A phenylalanine sits on a loop of coenzyme PQQ synthesis protein D from Intestinibacter bartlettii, offering a binder its aromatic ring. This protein is our target, and our binder is a 126-residue nanobody.

Target sequence: MWFNVIMKIKSGYIFRNIADQPMVIPVSDRIADFNGIISLNEAGAFLWRLLEPGAERDELISALLGEYDLSRTDAEKDVDDFIKILSERNVLENQ

Starting nanobody: QVQLVESGGGLVQPGGSLRLSCAASGSISGRNIRGWYRQAPGKQRELVAHINSGGSTDYADSVKGRFTISRDNAKNTVYLQMNSLKPEDTAVYYCNELRFTDPSGGVGIYDVTVSWGQGTQVTVSS

Backbone model:
């Protein structure tokens, strides 16, 4: 449970819309790693961009509720699922 | 697994034109984005242009207005028309394909499979 923890995307990832598809490209020493490209849907891109400067769990949930028409229970699940995937991929600072 | 073969590279004078082709074989169905990248000696590989299955495109700022990417889905081929060529366009040009797996859950993070061609040399010189 990530209560009151600021979660932030590690440096070394570039967000791009590539031909209308949100994508994240890992970059190390200014070299793109195309084998590590991640594609995002619209909601995933929304959350990713909030995490780039850093955000707490409740901030992500509140932002999702303000942007989309969904229940708080669904928003909590979506945020927690998203964070879990990011953690498993080692893309968050201070994991 | 997709195999990509570039053709159409060569030597051309400044101000000239070339058309690159990228034929794909062994394609797996699914959403994809086709693109061209280039790498000059001693430099990083850089984006030139992308085109998605629906025909939407994007371009690097350095080539906008001079290069045009297009695709012929019947031939499974992508083209790069290069006009008003400059010496700084000299590079090995690689085509690629970004292929997406189907999503399995509500949160949209998907793996992307990348396939690259072997490259074709473009040289712009007097």
């Amino acid at each position: 449970m990530w209560f009151n923890v600021i979660m932030k995307i590690k440096s070394g990832y570039i967000f791009r819309n590539i031909a209308d598809q949100p994508m994240v490209i890992p970059v190390s020493d200014r070299i793109a790693d195309f084998n590590g490209i991640i594609s995002l849907n619209e909601a995933g891109a929304f959350l990713w961009r909030l995490l780039e400067p850093g955000a707490e769990r409740d901030e992500l949930i509140s932002a999702l509720l303000g942007e989309y028409d969904l229940s708080r229970t669904d928003a909590e699940k979506d945020v927690d699922d998203f964070i879990k995937i990011l953690s498993e991929r080692n893309v968050l600072e201070n994991q | 697994q997709v195999q990509l073969v570039e053709s159409g590279g060569g030597l051309v004078q400044p101000g000239g034109s070339l058309r690159l082709s990228c034929a794909a074989s062994g394609s797996i169905s699914g959403r994809n984005i086709r693109g061209w990248y280039r790498q000059a000696p001693g430099k990083q590989r850089e984006l030139v242009a992308h085109i998605n299955s629906g025909g939407s495109t994007d371009y690097a700022d350095s080539v906008k207005g001079r290069f045009t990417i297009s695709r012929d889905n019947a031939k499974n081929t992508v083209y790069l028309q290069m006009n008003s060529l400059k010496p700084e366009d000299t590079a090995v040009y690689y085509c690629n394909e970004l292929r997406f797996t189907d999503p399995s859950g509500g949160v949209g993070i998907y793996d992307v499979t990348v396939s690259w061609g072997q490259g074709t040399q473009v040289t712009v010189s007097s």

That ring is the target's Phe34, which meets the nanobody's Tyr37, Val114 and Trp116. Nearby, the binder's CDR3 loop runs along the target strand from Ile38 to Leu40. Numbering is sequential along each chain rather than by an antibody scheme.

Every structure and outcome here is a computed prediction, and none has been measured. Each candidate makes one mutation in the current lead, initially the starting nanobody, and replaces it only by ranking better.

## Candidate 1: position 111

The binder's Asp111, in CDR3, forms a salt bridge with the target's Arg89. What happens if p.Asp111Glu lengthens the acid?

Result: It ranks worse. Glutamate only grazes Arg89, and some contacts elsewhere disappear. The charge is preserved, so reach and geometry probably matter.

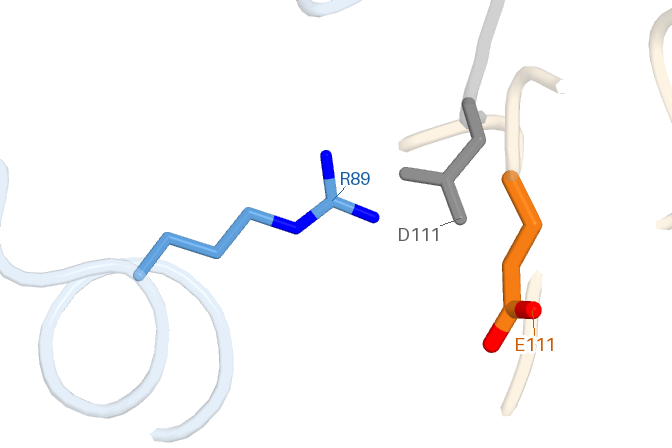
p.Asp111Glu beside Arg89, with the old side chain gray, the new one orange and the target blue. Each close-up shows one of several predicted models, with close polar atoms joined by dashes; a bond that most other predictions lack is treated as absent in the text.

## Candidate 2: position 108

Gly108, in CDR3, hydrogen-bonds through its backbone to the target's Asn41. How does p.Gly108Asp fare?

Result: The candidate ranks worse. Aspartate keeps the bond between backbones and adds packing against the target's Asn41, Gly44 and Phe82. Those gains do not explain the drop; perhaps the loop needs glycine's flexibility.

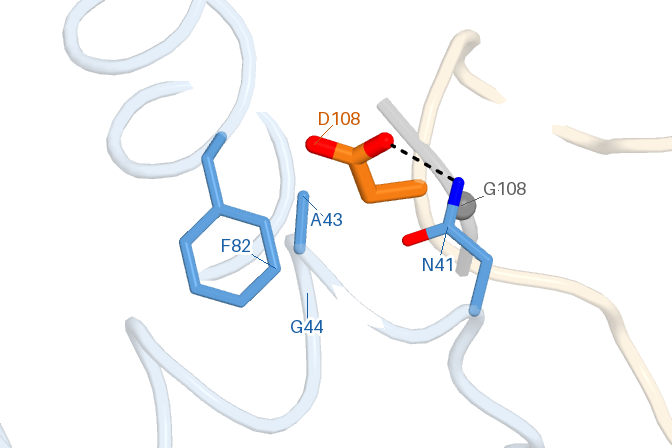
p.Gly108Asp with the target's Asn41, Gly44 and Phe82.

## Candidate 3: position 111

Asp111 pairs with the target's Arg89. Can a small, neutral side chain stand in, through p.Asp111Ser?

Result: Serine ranks worse. It makes no lasting target contact, and the binder's Ile109 and Val112 lose their packing on the target's Ile38. Taken with glutamate, this suggests that both charge and length count.

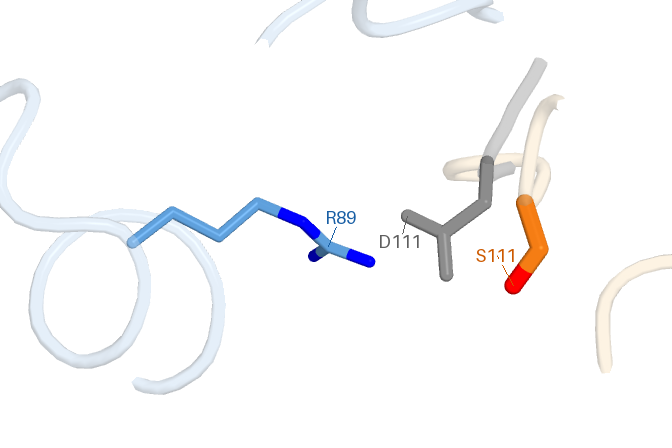
p.Asp111Ser beside the target's Arg89.

## Candidate 4: position 112

Val112, in CDR3, rests against the target's Ile37, Ile38 and Ser39. What does an aromatic ring do here, with p.Val112Tyr?

Result: It ranks far worse, and the complex cannot be modelled with confidence. Tyrosine may be too bulky to lie against this stretch.

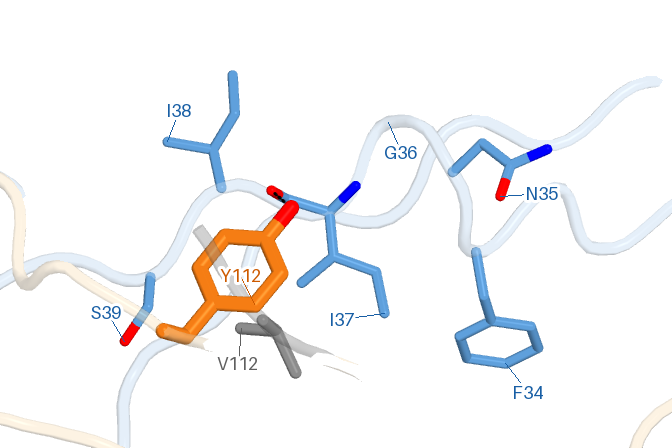
p.Val112Tyr with the target's residues from Phe34 to Ser39.

## Candidate 5: position 106

Gly106, in CDR3, just brushes the target's Asn41. What follows from adding a hydroxyl group with p.Gly106Ser?

Result: This ranks worse. Serine finds no steady partner, and the binder's Asp58 loses its hydrogen bond to the target's Ala19 backbone. The contacts offer no clear cause.

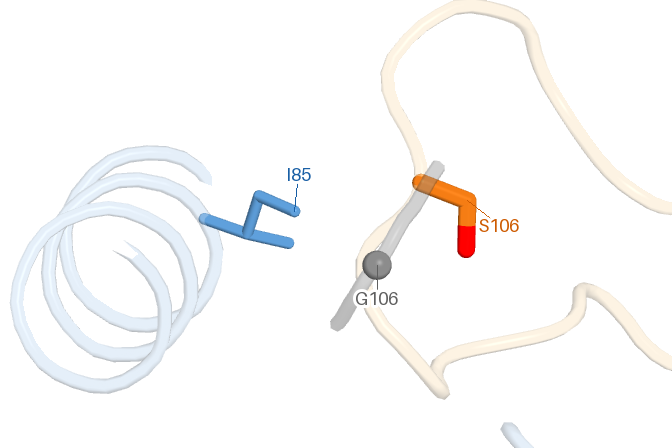
p.Gly106Ser near the target's Ile85, with the old binder laid onto the new pose.

## Candidate 6: position 110

Tyr110, in CDR3, bonds backbone to backbone with the target's Ser39 and packs against Ser39 and Asn41. What if p.Tyr110Leu removes the ring?

Result: It ranks better and becomes the current lead. Leucine keeps the backbone bond and packs on Ser39 and Leu40, while the binder's Ile33 shifts from the target's Ile18 and Ala19 toward Met23. A smaller side chain may let CDR3 settle more easily along the strand.

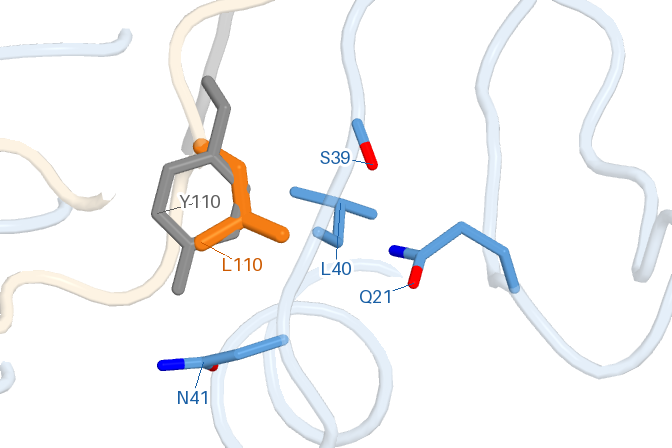
p.Tyr110Leu with the target's Ser39, Leu40 and Asn41.

## Candidate 7: position 107

In the current lead, Val107 of CDR3 touches the target's Asp81. How does the loop respond to a rigid ring, p.Val107Pro?

Result: Proline ranks worse. It reaches the target's Ala43, Leu47, Leu64, Asp78 and Phe82, but other contacts go, including the binder's Val112 against Ser39. Rearrangement elsewhere may offset the local gain.

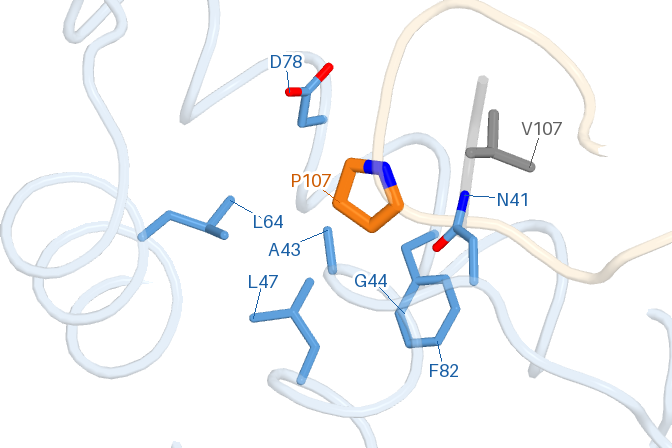
p.Val107Pro with the target's Ala43, Leu47, Leu64, Asp78 and Phe82.

## Candidate 8: position 33

Over in CDR1, Ile33 lies against the target's Gln21 and Met23. What should we expect from p.Ile33Tyr?

Result: The candidate ranks far worse, with no reliable binding pose. A plausible reading is that tyrosine crowds a space suited to isoleucine.

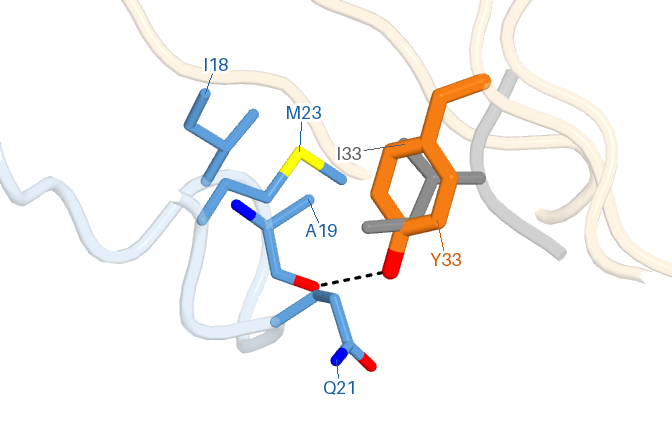
p.Ile33Tyr with the target's Ile18, Ala19, Gln21 and Met23.

## Candidate 9: position 110

Leu110 holds the backbone bond to the target's Ser39 and packs on Ser39 and Leu40. What about going small and polar, with p.Leu110Ser?

Result: Serine ranks better, giving a new current lead. It keeps the backbone pairing and adds hydrogen bonding to Ser39, while the binder's Ile33 returns to the target's Ile18 and Ala19. From tyrosine to leucine to serine, this position appears to reward less bulk.

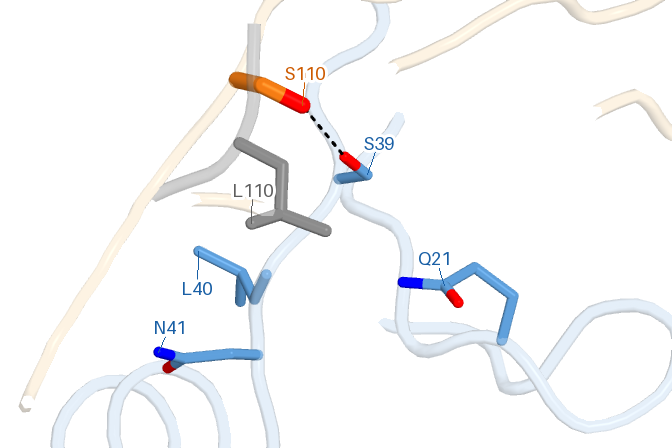
p.Leu110Ser with the target's Ser39, Leu40 and Asn41.

## Candidate 10: position 108

Gly108 still bonds to the target's Asn41 through its backbone. How does a hydrophobic side chain do, with p.Gly108Val?

Result: It ranks worse, although the hydrogen bonds survive and valine packs on Asn41. Since aspartate also falls behind, the loop probably favors a backbone shape that glycine adopts most easily.

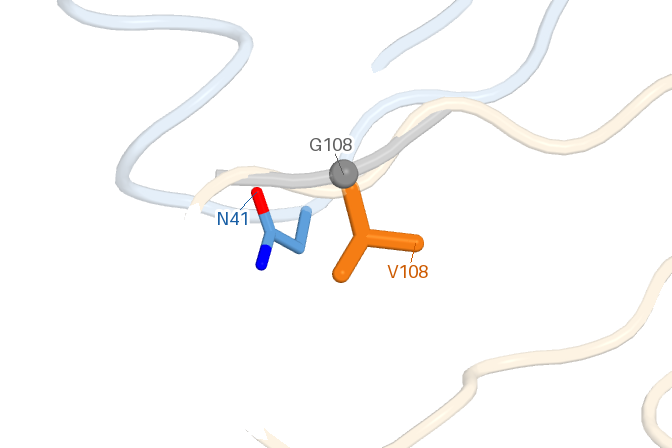
p.Gly108Val beside the target's Asn41.

## Candidate 11: position 112

Val112 now packs on the target's Met23, Ile37, Ile38 and Ser39, and bonds to the Ile37 backbone. What difference does one more carbon make, in p.Val112Leu?

Result: Leucine ranks far worse. It holds no stable target contact, and the binder's Ile109 loses the target's Leu40. Together with tyrosine, this points to a snug fit for valine, whose branching also suits an extended backbone.

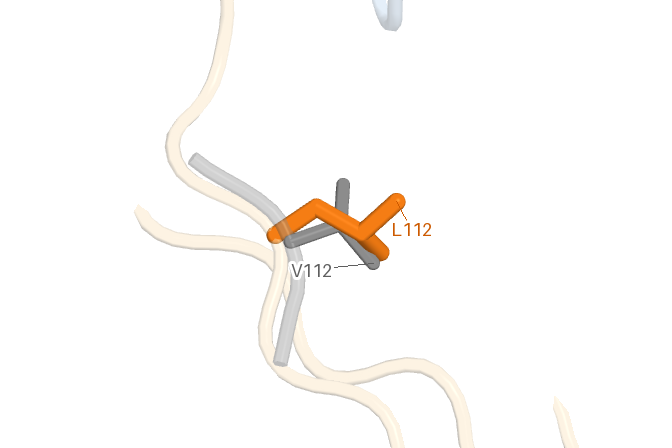
p.Val112Leu, with the old binder laid onto the new pose.

## Candidate 12: position 100

Phe100, in CDR3, covers the target's Gln21, Met23 and Ser39. What does a more polar ring bring, through p.Phe100His?

Result: Histidine ranks worse. It touches the same residues, but the binder's Ser110 loses a backbone hydrogen bond to Ser39. The smaller, polar ring may be a poorer match for methionine.

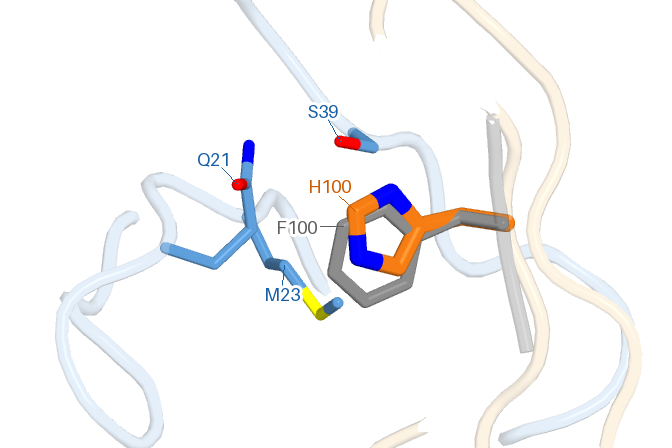
p.Phe100His with the target's Gln21, Met23 and Ser39.

## Candidate 13: position 105

The backbone of Gly105, in CDR3, hydrogen-bonds to the target's Asn41. How does p.Gly105Asn compare?

Result: It ranks about the same, so the current lead stays. Asparagine only skims Asn41, suggesting that the lost bond contributes little.

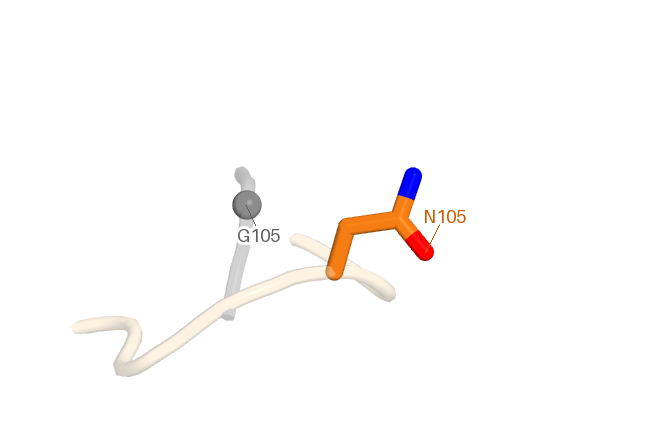
A close-up of p.Gly105Asn, with no target residue near enough to draw.

## Candidate 14: position 100

Phe100 lies across the target's Gln21, Met23 and Ser39. What if p.Phe100Leu keeps it hydrophobic but drops the ring?

Result: This ranks far worse. Leucine keeps Gln21 and Met23 but misses Ser39, and the binder's Ser110 and Val112 also lose contacts. Histidine costs less, so a flat ring seems to matter more than hydrophobicity alone.

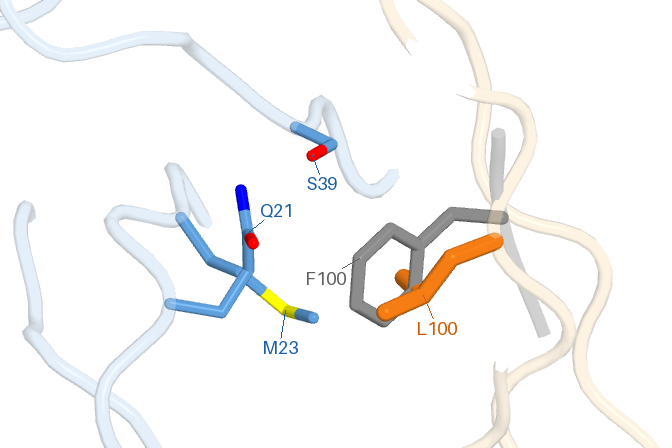
p.Phe100Leu with the target's Gln21, Met23 and Ser39.

## Candidate 15: position 106

Gly106 now makes a backbone hydrogen bond to the target's Asn41. What comes of a long, positive side chain, p.Gly106Arg?

Result: Arginine ranks better and is carried forward in the current lead. It keeps the Asn41 bond and forms salt bridges with Asp74 and Asp78 on a target helix. It likely succeeds through reach and charge, which serine lacks.

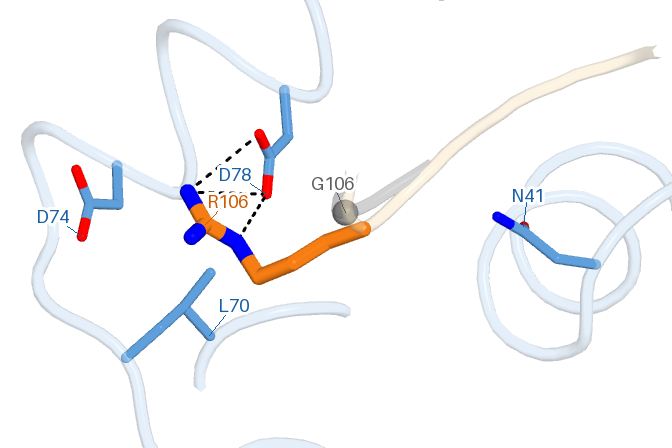
p.Gly106Arg with the target's Asn41, Leu70, Asp74 and Asp78.

## Candidate 16: position 107

Val107 now nestles among the target's Ala43, Leu47, Asp78 and Phe82. How does p.Val107Pro fare in this setting?

Result: The ranking is essentially unchanged, and valine stays. Proline touches the same residues, though the binder's Arg106 lets go of the target's Asp74. Since this mutation ranked worse earlier, its effect seems to depend on the surrounding loop.

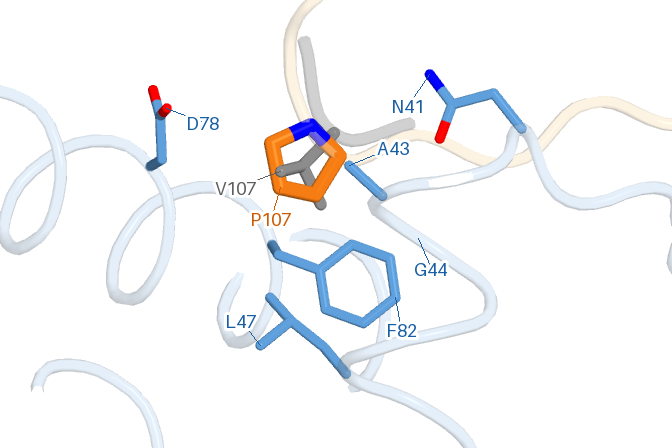
p.Val107Pro with the target's Ala43, Leu47, Asp78 and Phe82.

## Candidate 17: position 107

Val107 occupies that same hollow between the target's Ala43, Leu47, Asp78 and Phe82. What about a longer side chain, p.Val107Leu?

Result: It ranks far worse. Leucine gains backbone bonds to the target's Asn41 and packs on Ala43, Gly44 and Phe82, but loses Leu47 and Asp78. The binder's Pro103 and Gly105 also release Asn41. The hollow probably accommodates compact valine or proline more readily.

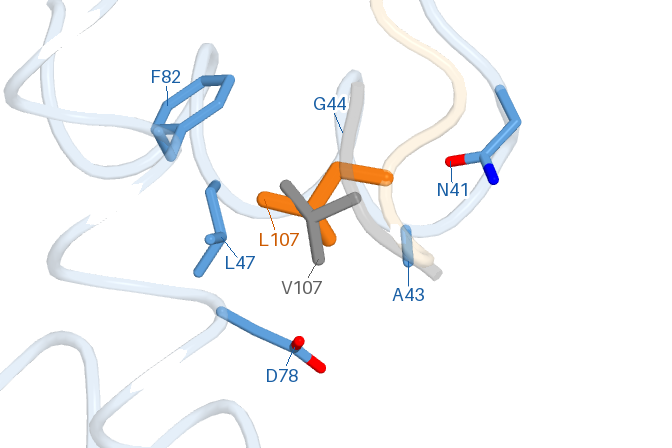
p.Val107Leu with the target's Asn41, Ala43, Gly44, Leu47, Asp78 and Phe82.

## What the target wants

The best design is candidate 15, which carries p.Gly106Arg + p.Tyr110Ser relative to the start. It ranks far better than the starting nanobody, and its interface is predicted with confidence.

Final nanobody: QVQLVESGGGLVQPGGSLRLSCAASGSISGRNIRGWYRQAPGKQRELVAHINSGGSTDYADSVKGRFTISRDNAKNTVYLQMNSLKPEDTAVYYCNELRFTDPSGRVGISDVTVSWGQGTQVTVSS

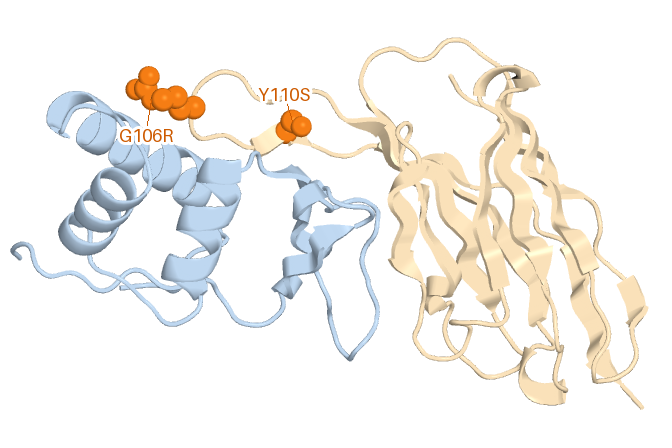
The final complex, with the target pale blue, the binder pale orange and the changed side chains as orange spheres.

The predictions favor a CDR3 that lies close along the target from Ile37 to Asn41, held by backbone hydrogen bonds from Gly108, Ser110 and Val112. They prefer glycine at 108, a small polar residue at 110 and compact hydrophobic side chains at 107 and 112. Phe100 supplies an aromatic ring over the target's Met23. Charges pay where they reach a partner: Arg106 for the target's Asp74 and Asp78, and Asp111 for its Arg89.

The binder's Ile109 against the target's Phe82 and Ile85, its CDR2 contacts around Ala19 and its packing on Phe34 also form part of the modelled interface, though no mutation tests them directly.

The predictions argue against extra bulk at binder positions 33, 107 and 112, a side chain at 108, losing the ring at 100, and changing the length or charge of Asp111.